The surface covered by the binder lay mostly along the strands of the target, a DUF4258 domain-containing protein from Alphaproteobacteria, with helices and loops at its margins. It offered a mix of hydrophobic side chains, exposed backbone and charged groups. The binder was a nanobody, numbered here sequentially along its chain rather than by an antibody scheme.

The target sequence: MAFSMTRHARERTTARNIPPMIVEMIVEYGDSRECGAGARSYVLTGNSMRAIRKVAGKEIAKVIEPYRTQKAYVIENAGRIITAAFAYTH

The starting nanobody: QVQLQESGGGLVQAGGSLRLSCAASRSLSNIIVTNWYRQPPGMQRELVATITGDDITSYADSVKGRFTISRDRARNTVYLQMNSLKPEDTGVYYCNANEYSDRGRGFDDYWGQGTQVTVSS

Co-folded model of the target and the binder:
């Protein structure tokens, strides 16, 4: 599934080194919650990684795992990615 | 374990200004969003303003151009500057923060106790 990105989200994803494919994986496999005004936030969890390993395989999971440990998140509203960034600041 | 404390509310005349503060008991280094909500008398709580962990802001239509959300990371504090206040802005204002968690549900959610804002005509 592909989400449309705002210009701002694309710029921040590039600046934060989060490839669009990783954003899609976070949205597809991540846990989510409502975070105001119809927006949803998405994060990878241990269950997310287990599902990725099962569906996409161990090698893909190894590529994704660093984004979980660095606490990458995505905020989406109405099919648009508002931002994708790392929560872990240092 | 995180405590959020709102301050800065009070009684102000229409057209006046207030600055609300939401101070966290520790640095929220895994912060995803911080929100200000308000609950007008006899009404449901409504979202007022949002700031993301990477400083993207958004506002309810009713406050755009009058309210500004901002963050001071050194003080672990998020602010809501409220200008050109109207009686309709009266209510209890709540701070809410959502942080990334590796455990279980992936999120930790924190709420303050609220601060009263009363705008007289």
């Amino acid at each position: 599934m592909a989400f449309s990105m705002t210009r701002h989200a694309r710029e921040r994803t590039t600046a934060r080194n989060i490839p669009p494919m990783i954003v899609e994986m976070i949205v597809e496999y991540g846990d989510s919650r409502e975070c105001g005004a119809g927006a949803r936030s998405y994060v990878l969890t241990g269950n997310s990684m287990r599902a990725i390993r099962k569906v996409a395989g161990k090698e893909i999971a190894k590529v994704i795992e660093p984004y979980r440990t660095q606490k990458a998140y995505v905020i989406e509203n109405a099919g648009r990615i508002i931002t994708a960034a790392f929560a872990y600041t240092h | 374990q995180v405590q959020l404390q709102e301050s800065g509310g009070g009684l102000v005349q229409a057209g006046g200004s207030l600055r609300l503060s939401c101070a966290a008991s520790r640095s929220l280094s895994n912060i995803i969003v911080t929100n200000w909500y308000r609950q007008p008398p006899g009404m449901q709580r409504e979202l007022v303003a949002t700031i993301t962990g990477d400083d993207i802001t958004s506002y309810a239509d009713s406050v755009k151009g009058r309210f500004t959300i901002s963050r001071d990371r050194a003080r672990n504090t998020v602010y809501l500057q409220m200008n050109s206040l109207k009686p309709e802005d009266t209510g209890v204002y709540y701070c809410n923060a959502n942080e990334y968690s590796d455990r279980g549900r992936g999120f930790d959610d924190y709420w303050g106790q609220g601060t009263q804002v009363t705008v007289s005509s």

Every structure and every change in binding came from computation, and none was confirmed by experiment. Each variant was built on the incumbent, the best design up to that point, and compared with it.

## Positions 32 and 106

Aspartate in place of Ile32, with leucine in place of Gly106, greatly weakened predicted binding. No reliable pose emerged. In the incumbent, CDR1's Ile32 lay against the target's Tyr73 and Ile75, while CDR3's Gly106 only grazed the target. A charge on that hydrophobic patch was a plausible cause, though the bulkier leucine could also have contributed.

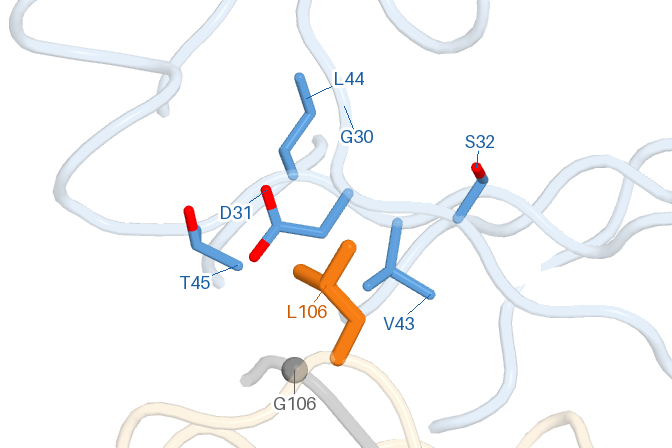
Leucine in place of Gly106, overlaid on the earlier pose near target Asp31, Val43 and Thr45, with the old residue gray, the new one orange and the target's residues blue. Dashes in these pictures mark polar contacts in a single prediction; the text follows the consensus of the predictions, so the two can differ.

## Positions 53 and 54

Introduced into the incumbent, serine in place of Gly53 and glycine in place of Asp54 produced a large predicted loss in binding. The complex could no longer be modelled with confidence. Both CDR2 residues had hydrogen-bonded through backbone to the target's Tyr73. Asp54 had also formed a salt bridge with target Arg12 and side-chain hydrogen bonds with Tyr73 and Thr83. Glycine could supply none of those side-chain interactions, but the two mutations were not tested separately.

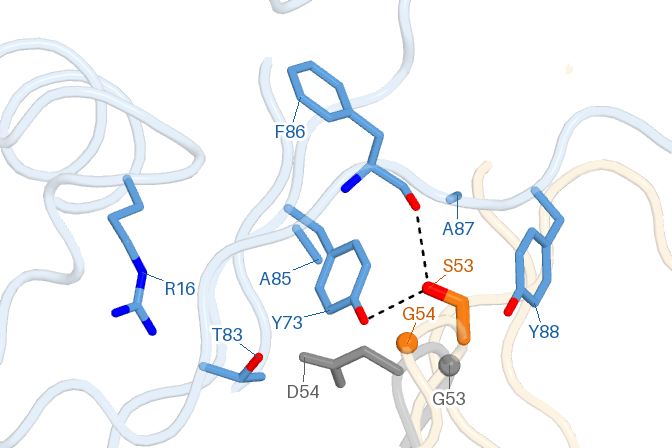
Serine in place of Gly53 and glycine in place of Asp54, near target Tyr73, Thr83 and Ala85.

## Position 100

Predicted affinity went sharply down with phenylalanine in place of Tyr100, and the pose became uncertain. This CDR3 tyrosine had rested on the target's Val43 and Lys71 and hydrogen-bonded to the backbone of its Leu44 and Arg68. Phenylalanine lacks only the hydroxyl, which suggested that this group anchored the ring.

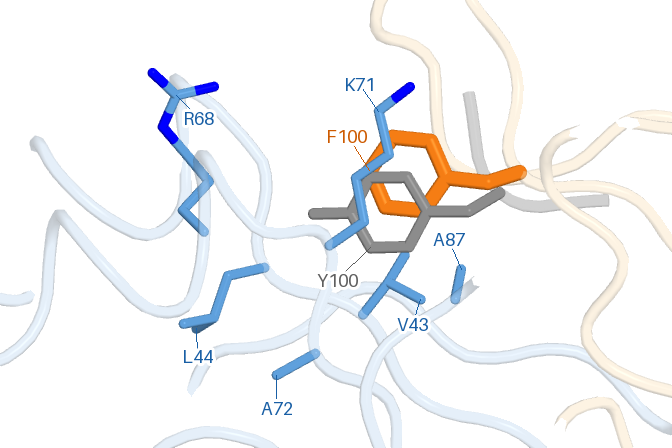
Phenylalanine in place of Tyr100, with target Val43, Leu44, Arg68 and Lys71.

## Positions 56 and 100

Much weaker binding was computed for valine in place of Ile56 together with tryptophan in place of Tyr100. No dependable pose was found. Ile56, in CDR2, had packed against the target's Arg12 and Thr83. Valine would reach less far and tryptophan would lack the tyrosine's hydroxyl, so either might have mattered.

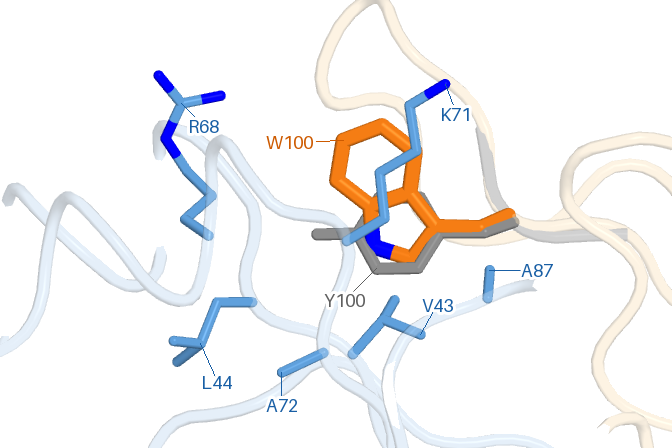
Tryptophan in place of Tyr100, near target Val43, Leu44 and Lys71.

## Position 30

Threonine in place of Asn30 made the nanobody bind about the same, by prediction. Both small polar residues leaned on the target's Lys71 from CDR1. Elsewhere, the binder's Val33 lost contact with target Cys35 without evident cost. The starting design remained the incumbent.

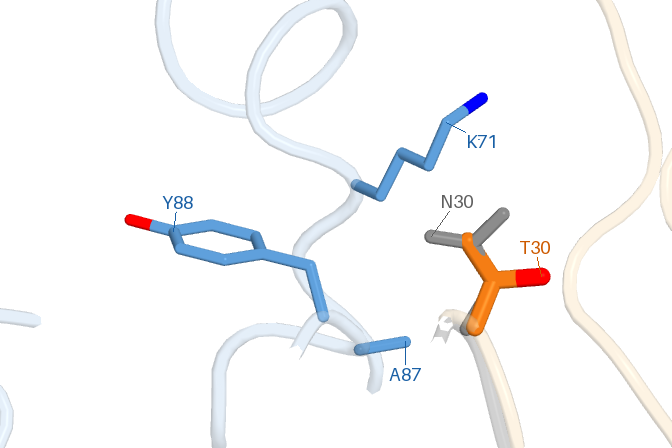
Threonine in place of Asn30, beside target Lys71, Ala87 and Tyr88.

## Position 100 again

It seemed that tryptophan in place of Tyr100, on its own, left predicted affinity lower. The indole still packed against the target's Val43 and Lys71, but both hydrogen bonds to the target's backbone disappeared, as did the contact between binder Val33 and target Cys35. Packing apparently could not fully replace the hydroxyl. The loss was milder than with valine at position 56 as well, hinting that Ile56 was useful too.

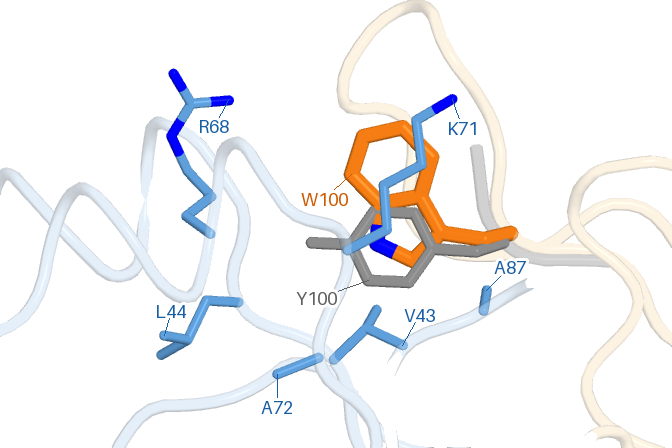
Tryptophan in place of Tyr100, with target Val43, Leu44, Arg68 and Lys71.

## Position 32

Alanine in place of Ile32 severely weakened modelled binding and left no credible pose. A lone methyl group probably could not fill the space that isoleucine had occupied against the target's Tyr73 and Ile75.

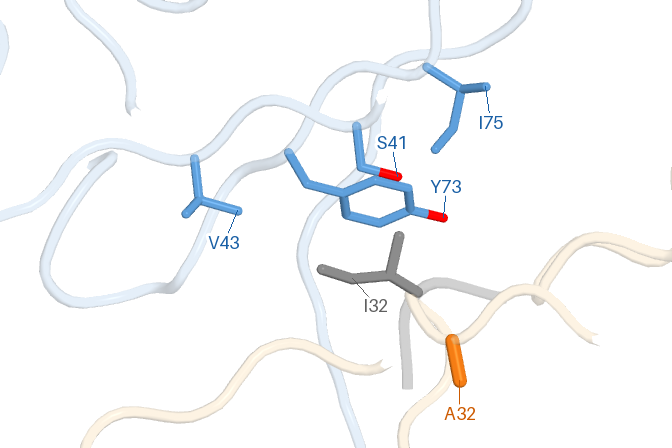
Alanine in place of Ile32, facing target Tyr73 and Ile75.

## Position 35

In the incumbent, phenylalanine in place of Asn35 brought a large computed loss in binding. The binder's asparagine had only brushed the target's Cys35, and the variant could not be placed confidently. So faint a contact did not explain the loss, although the ring may have been too large for the space.

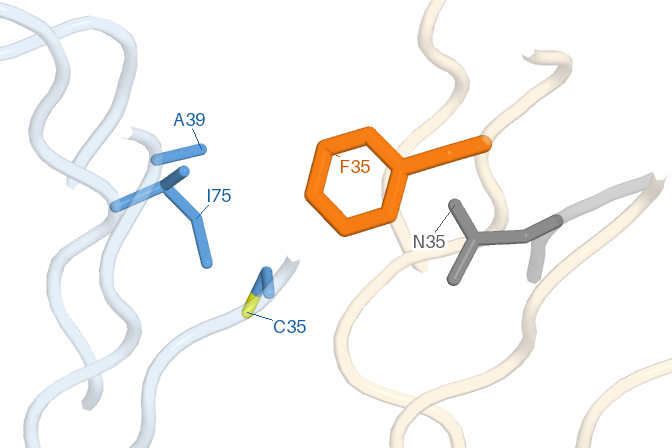
Phenylalanine in place of Asn35, near target Cys35, Ala39 and Ile75.

## Positions 32 and 105

Predicted affinity fell steeply with histidine in place of Ile32 and tyrosine in place of Arg105. No convincing pose remained. Arg105, in CDR3, had scarcely met the target's Asp31. A flat, polar histidine seemed a poor match for the patch formed by target Tyr73 and Ile75, but its share of the loss was unknown.

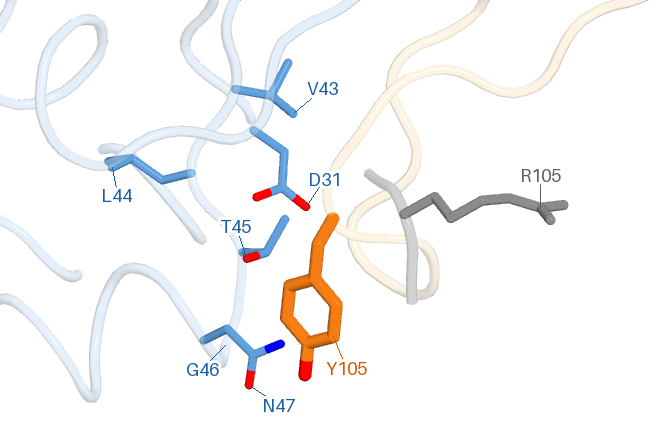
Tyrosine in place of Arg105, overlaid on the earlier pose near target Asp31 and Thr45.

## Position 102

The calculation gave weaker binding for glycine in place of Asp102. This CDR3 aspartate had formed salt bridges with the target's Arg68 and Lys71, whereas glycine made no lasting contact. An acid presumably suited that basic edge, although the added flexibility of glycine could also have cost something.

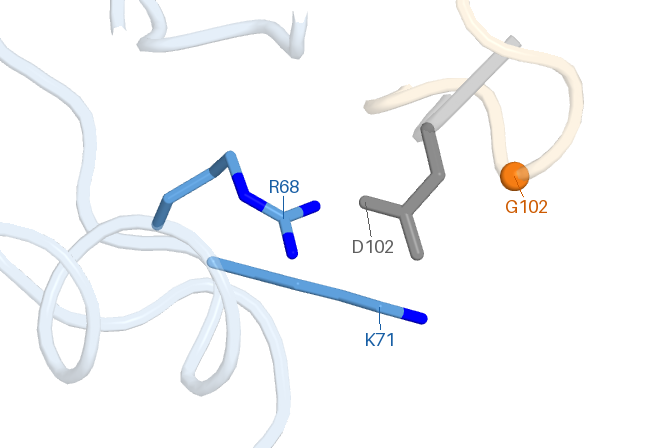
Glycine in place of Asp102, opposite target Arg68 and Lys71.

## Positions 31 and 35

Arginine in place of Ile31 and glutamine in place of Asn35 were predicted to make the nanobody bind far worse. The model settled on no trustworthy pose. Binder Ile31 had lightly touched the target's Tyr73 and Ala87, and binder Asn35 the target's Cys35. Both replacements were longer, so crowding was possible, but the contacts gave no clear explanation.

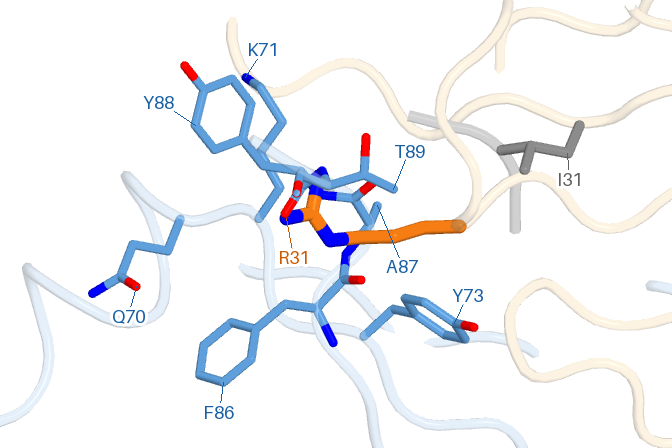
Arginine in place of Ile31, overlaid on the earlier pose near target Lys71, Tyr73 and Ala87.

## Position 32 again

Leucine in place of Ile32 appeared to leave computed affinity far lower, with no reliable pose. Leucine matches isoleucine in size and hydrophobicity but branches one carbon farther out. The target's Tyr73 and Ile75, or the CDR1 loop itself, therefore seemed to require a particular shape.

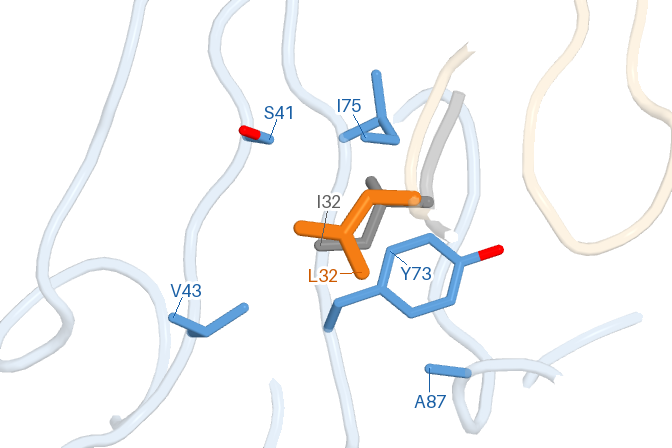
Leucine in place of Ile32, with target Val43, Tyr73 and Ile75.

## Positions 35 and 100

Isoleucine in place of Asn35, with tryptophan in place of Tyr100, greatly weakened predicted binding. Tryptophan alone had kept a pose and cost less, whereas this pair had no dependable pose. That suggested an additional penalty for losing the binder's small polar asparagine next to target Cys35.

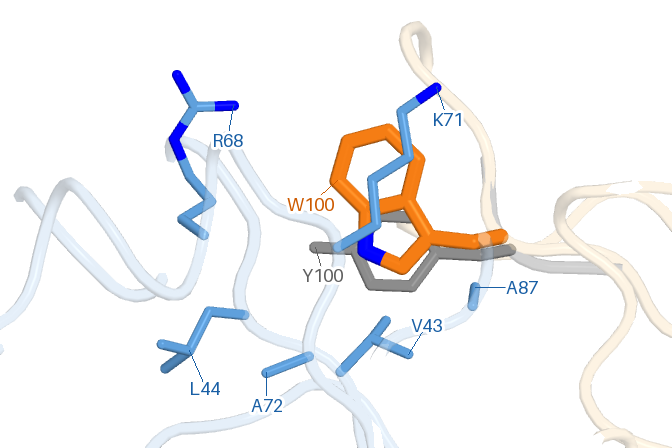
Tryptophan in place of Tyr100, beside target Val43, Arg68 and Lys71.

## Positions 33 and 105

Added to the incumbent, isoleucine in place of Val33 and serine in place of Arg105 produced a predicted gain in binding. In CDR1, Ile33 kept valine's contact with the target's Cys35 and also reached its Ile75, while Ser105 merely skimmed target Asp31 and Thr45. Elsewhere, binder Thr52 gained packing against target Thr83, and binder Asp102 lost its salt bridge to target Lys71. Fuller hydrophobic packing was a reasonable explanation, though neither mutation was isolated. This variant became the incumbent.

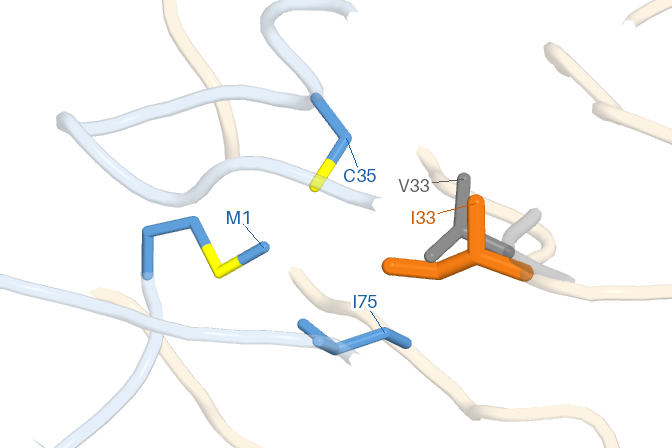
Isoleucine in place of Val33, with target Cys35 and Ile75.

## Positions 27 and 109

Predicted affinity stayed roughly flat with proline in place of Ser27 and glycine in place of Asp109. Proline gave up a faint CDR1 contact with the target's His90, and glycine lost most of the aspartate's CDR3 packing against target Arg33. The binder's Asn98 and Ser105 gained hydrogen bonds to that arginine, perhaps compensating, while its Phe107 lost contact with target Asp31. Neither mutation was carried forward.

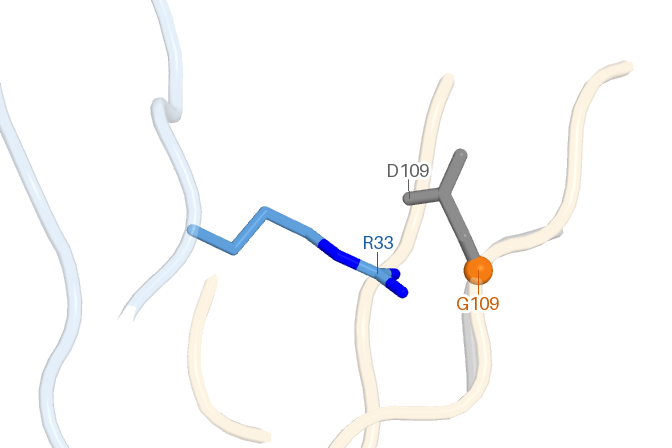
Glycine in place of Asp109, beside target Arg33.

## Positions 32 and 100

Far weaker binding was computed for valine in place of Ile32 with lysine in place of Tyr100. The pose was again unresolved. Valine would offer less surface to the target's Tyr73 and Ile75, and lysine would put a positive charge near its Arg68 and Lys71. Either could have been responsible.

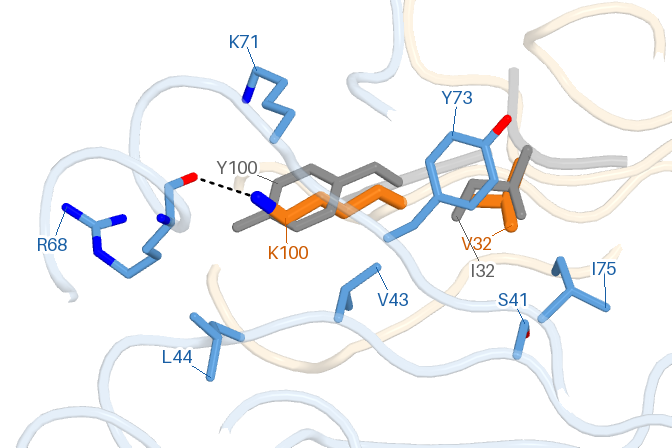
Valine in place of Ile32 and lysine in place of Tyr100, near target Val43, Lys71, Tyr73 and Ile75.

## Position 98

Leucine in place of Asn98 made the nanobody bind better in the model. This CDR3 position packed against the target's Arg33 both before and after, so the contacts alone did not explain the gain. Leucine may have suited the hydrocarbon stem of the arginine better than a polar amide did. This variant became the incumbent.

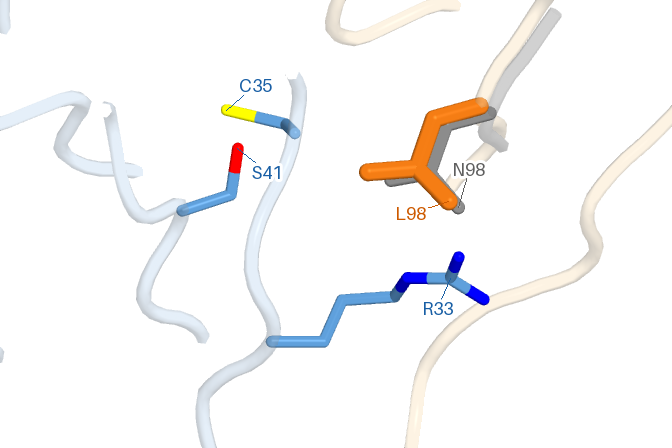
Leucine in place of Asn98, with target Arg33, Cys35 and Ser41.

## Positions 100 and 106

It seemed that methionine in place of Tyr100 and phenylalanine in place of Gly106 left predicted affinity much lower. Methionine packed against the target's Val43, Lys71 and Ala87 but lost the hydrogen bond to its Leu44 backbone. Phe106 pressed on target Asp31 and Thr45, and binder Asp102 regained its salt bridge to target Lys71. However, the binder's Leu47 lost target Gly36 and its Phe107 lost target Tyr42. The new contacts apparently could not offset the missing hydroxyl, the added bulk at position 106, or both.

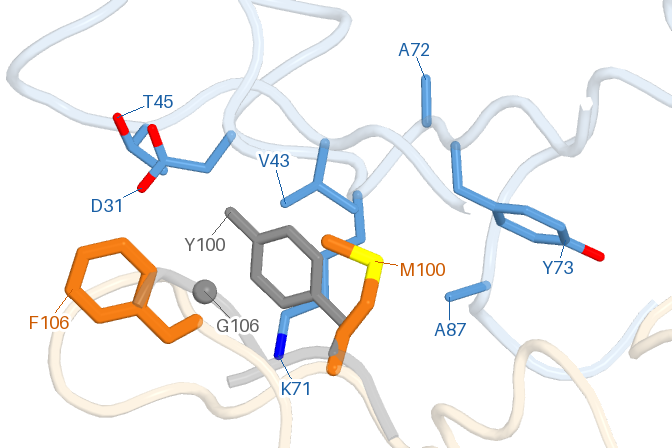
Methionine in place of Tyr100 and phenylalanine in place of Gly106, near target Asp31, Val43, Thr45 and Lys71.

## The resulting design and its interface

The best design carried isoleucine in place of Val33, leucine in place of Asn98 and serine in place of Arg105. It was predicted to bind far better than the start, with a confidently modelled interface.

Its sequence: QVQLQESGGGLVQAGGSLRLSCAASRSLSNIIITNWYRQPPGMQRELVATITGDDITSYADSVKGRFTISRDRARNTVYLQMNSLKPEDTGVYYCNALEYSDRGSGFDDYWGQGTQVTVSS

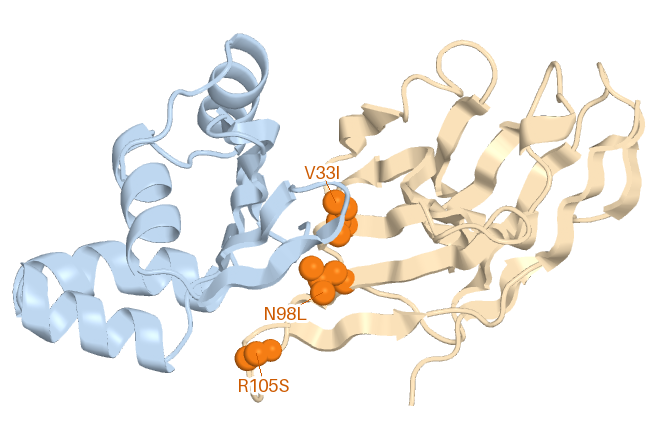
The whole final complex, with the target pale blue, the binder pale orange and the side chains that differ from the start as orange spheres.

The predictions favored closely fitted hydrophobic side chains over the target's strands. Binder Ile32 covered target Tyr73 and Ile75, with binder Ile33 beside it on Cys35 and Ile75. Leucine was preferred to asparagine at position 98, against target Arg33. Phe107, never mutated, spanned the target's Asp31 to Arg33 and Ser41 to Val43, while framework Leu47 covered its Gly36 and Ala37.

They also favored keeping the polar anchors. Binder Tyr100 offered a ring to target Val43 and Lys71 and a hydroxyl to the Leu44 backbone. Binder Gly53 and Asp54 hydrogen-bonded to target Tyr73, the aspartate also engaging Arg12 and Thr83, with binder Ile56 packed alongside. The binder's Asn35 ended up hydrogen-bonded to the backbone of target Cys35. Aspartate was preferred to glycine at position 102, although its salt bridges did not persist in the final model.

Binder positions 27, 30 and 109 tolerated the mutations tried. What the predictions argued against was replacing Ile32 or Tyr100, even with a close relative, putting a larger or hydrophobic residue at position 35, or changing Gly53 and Asp54 together.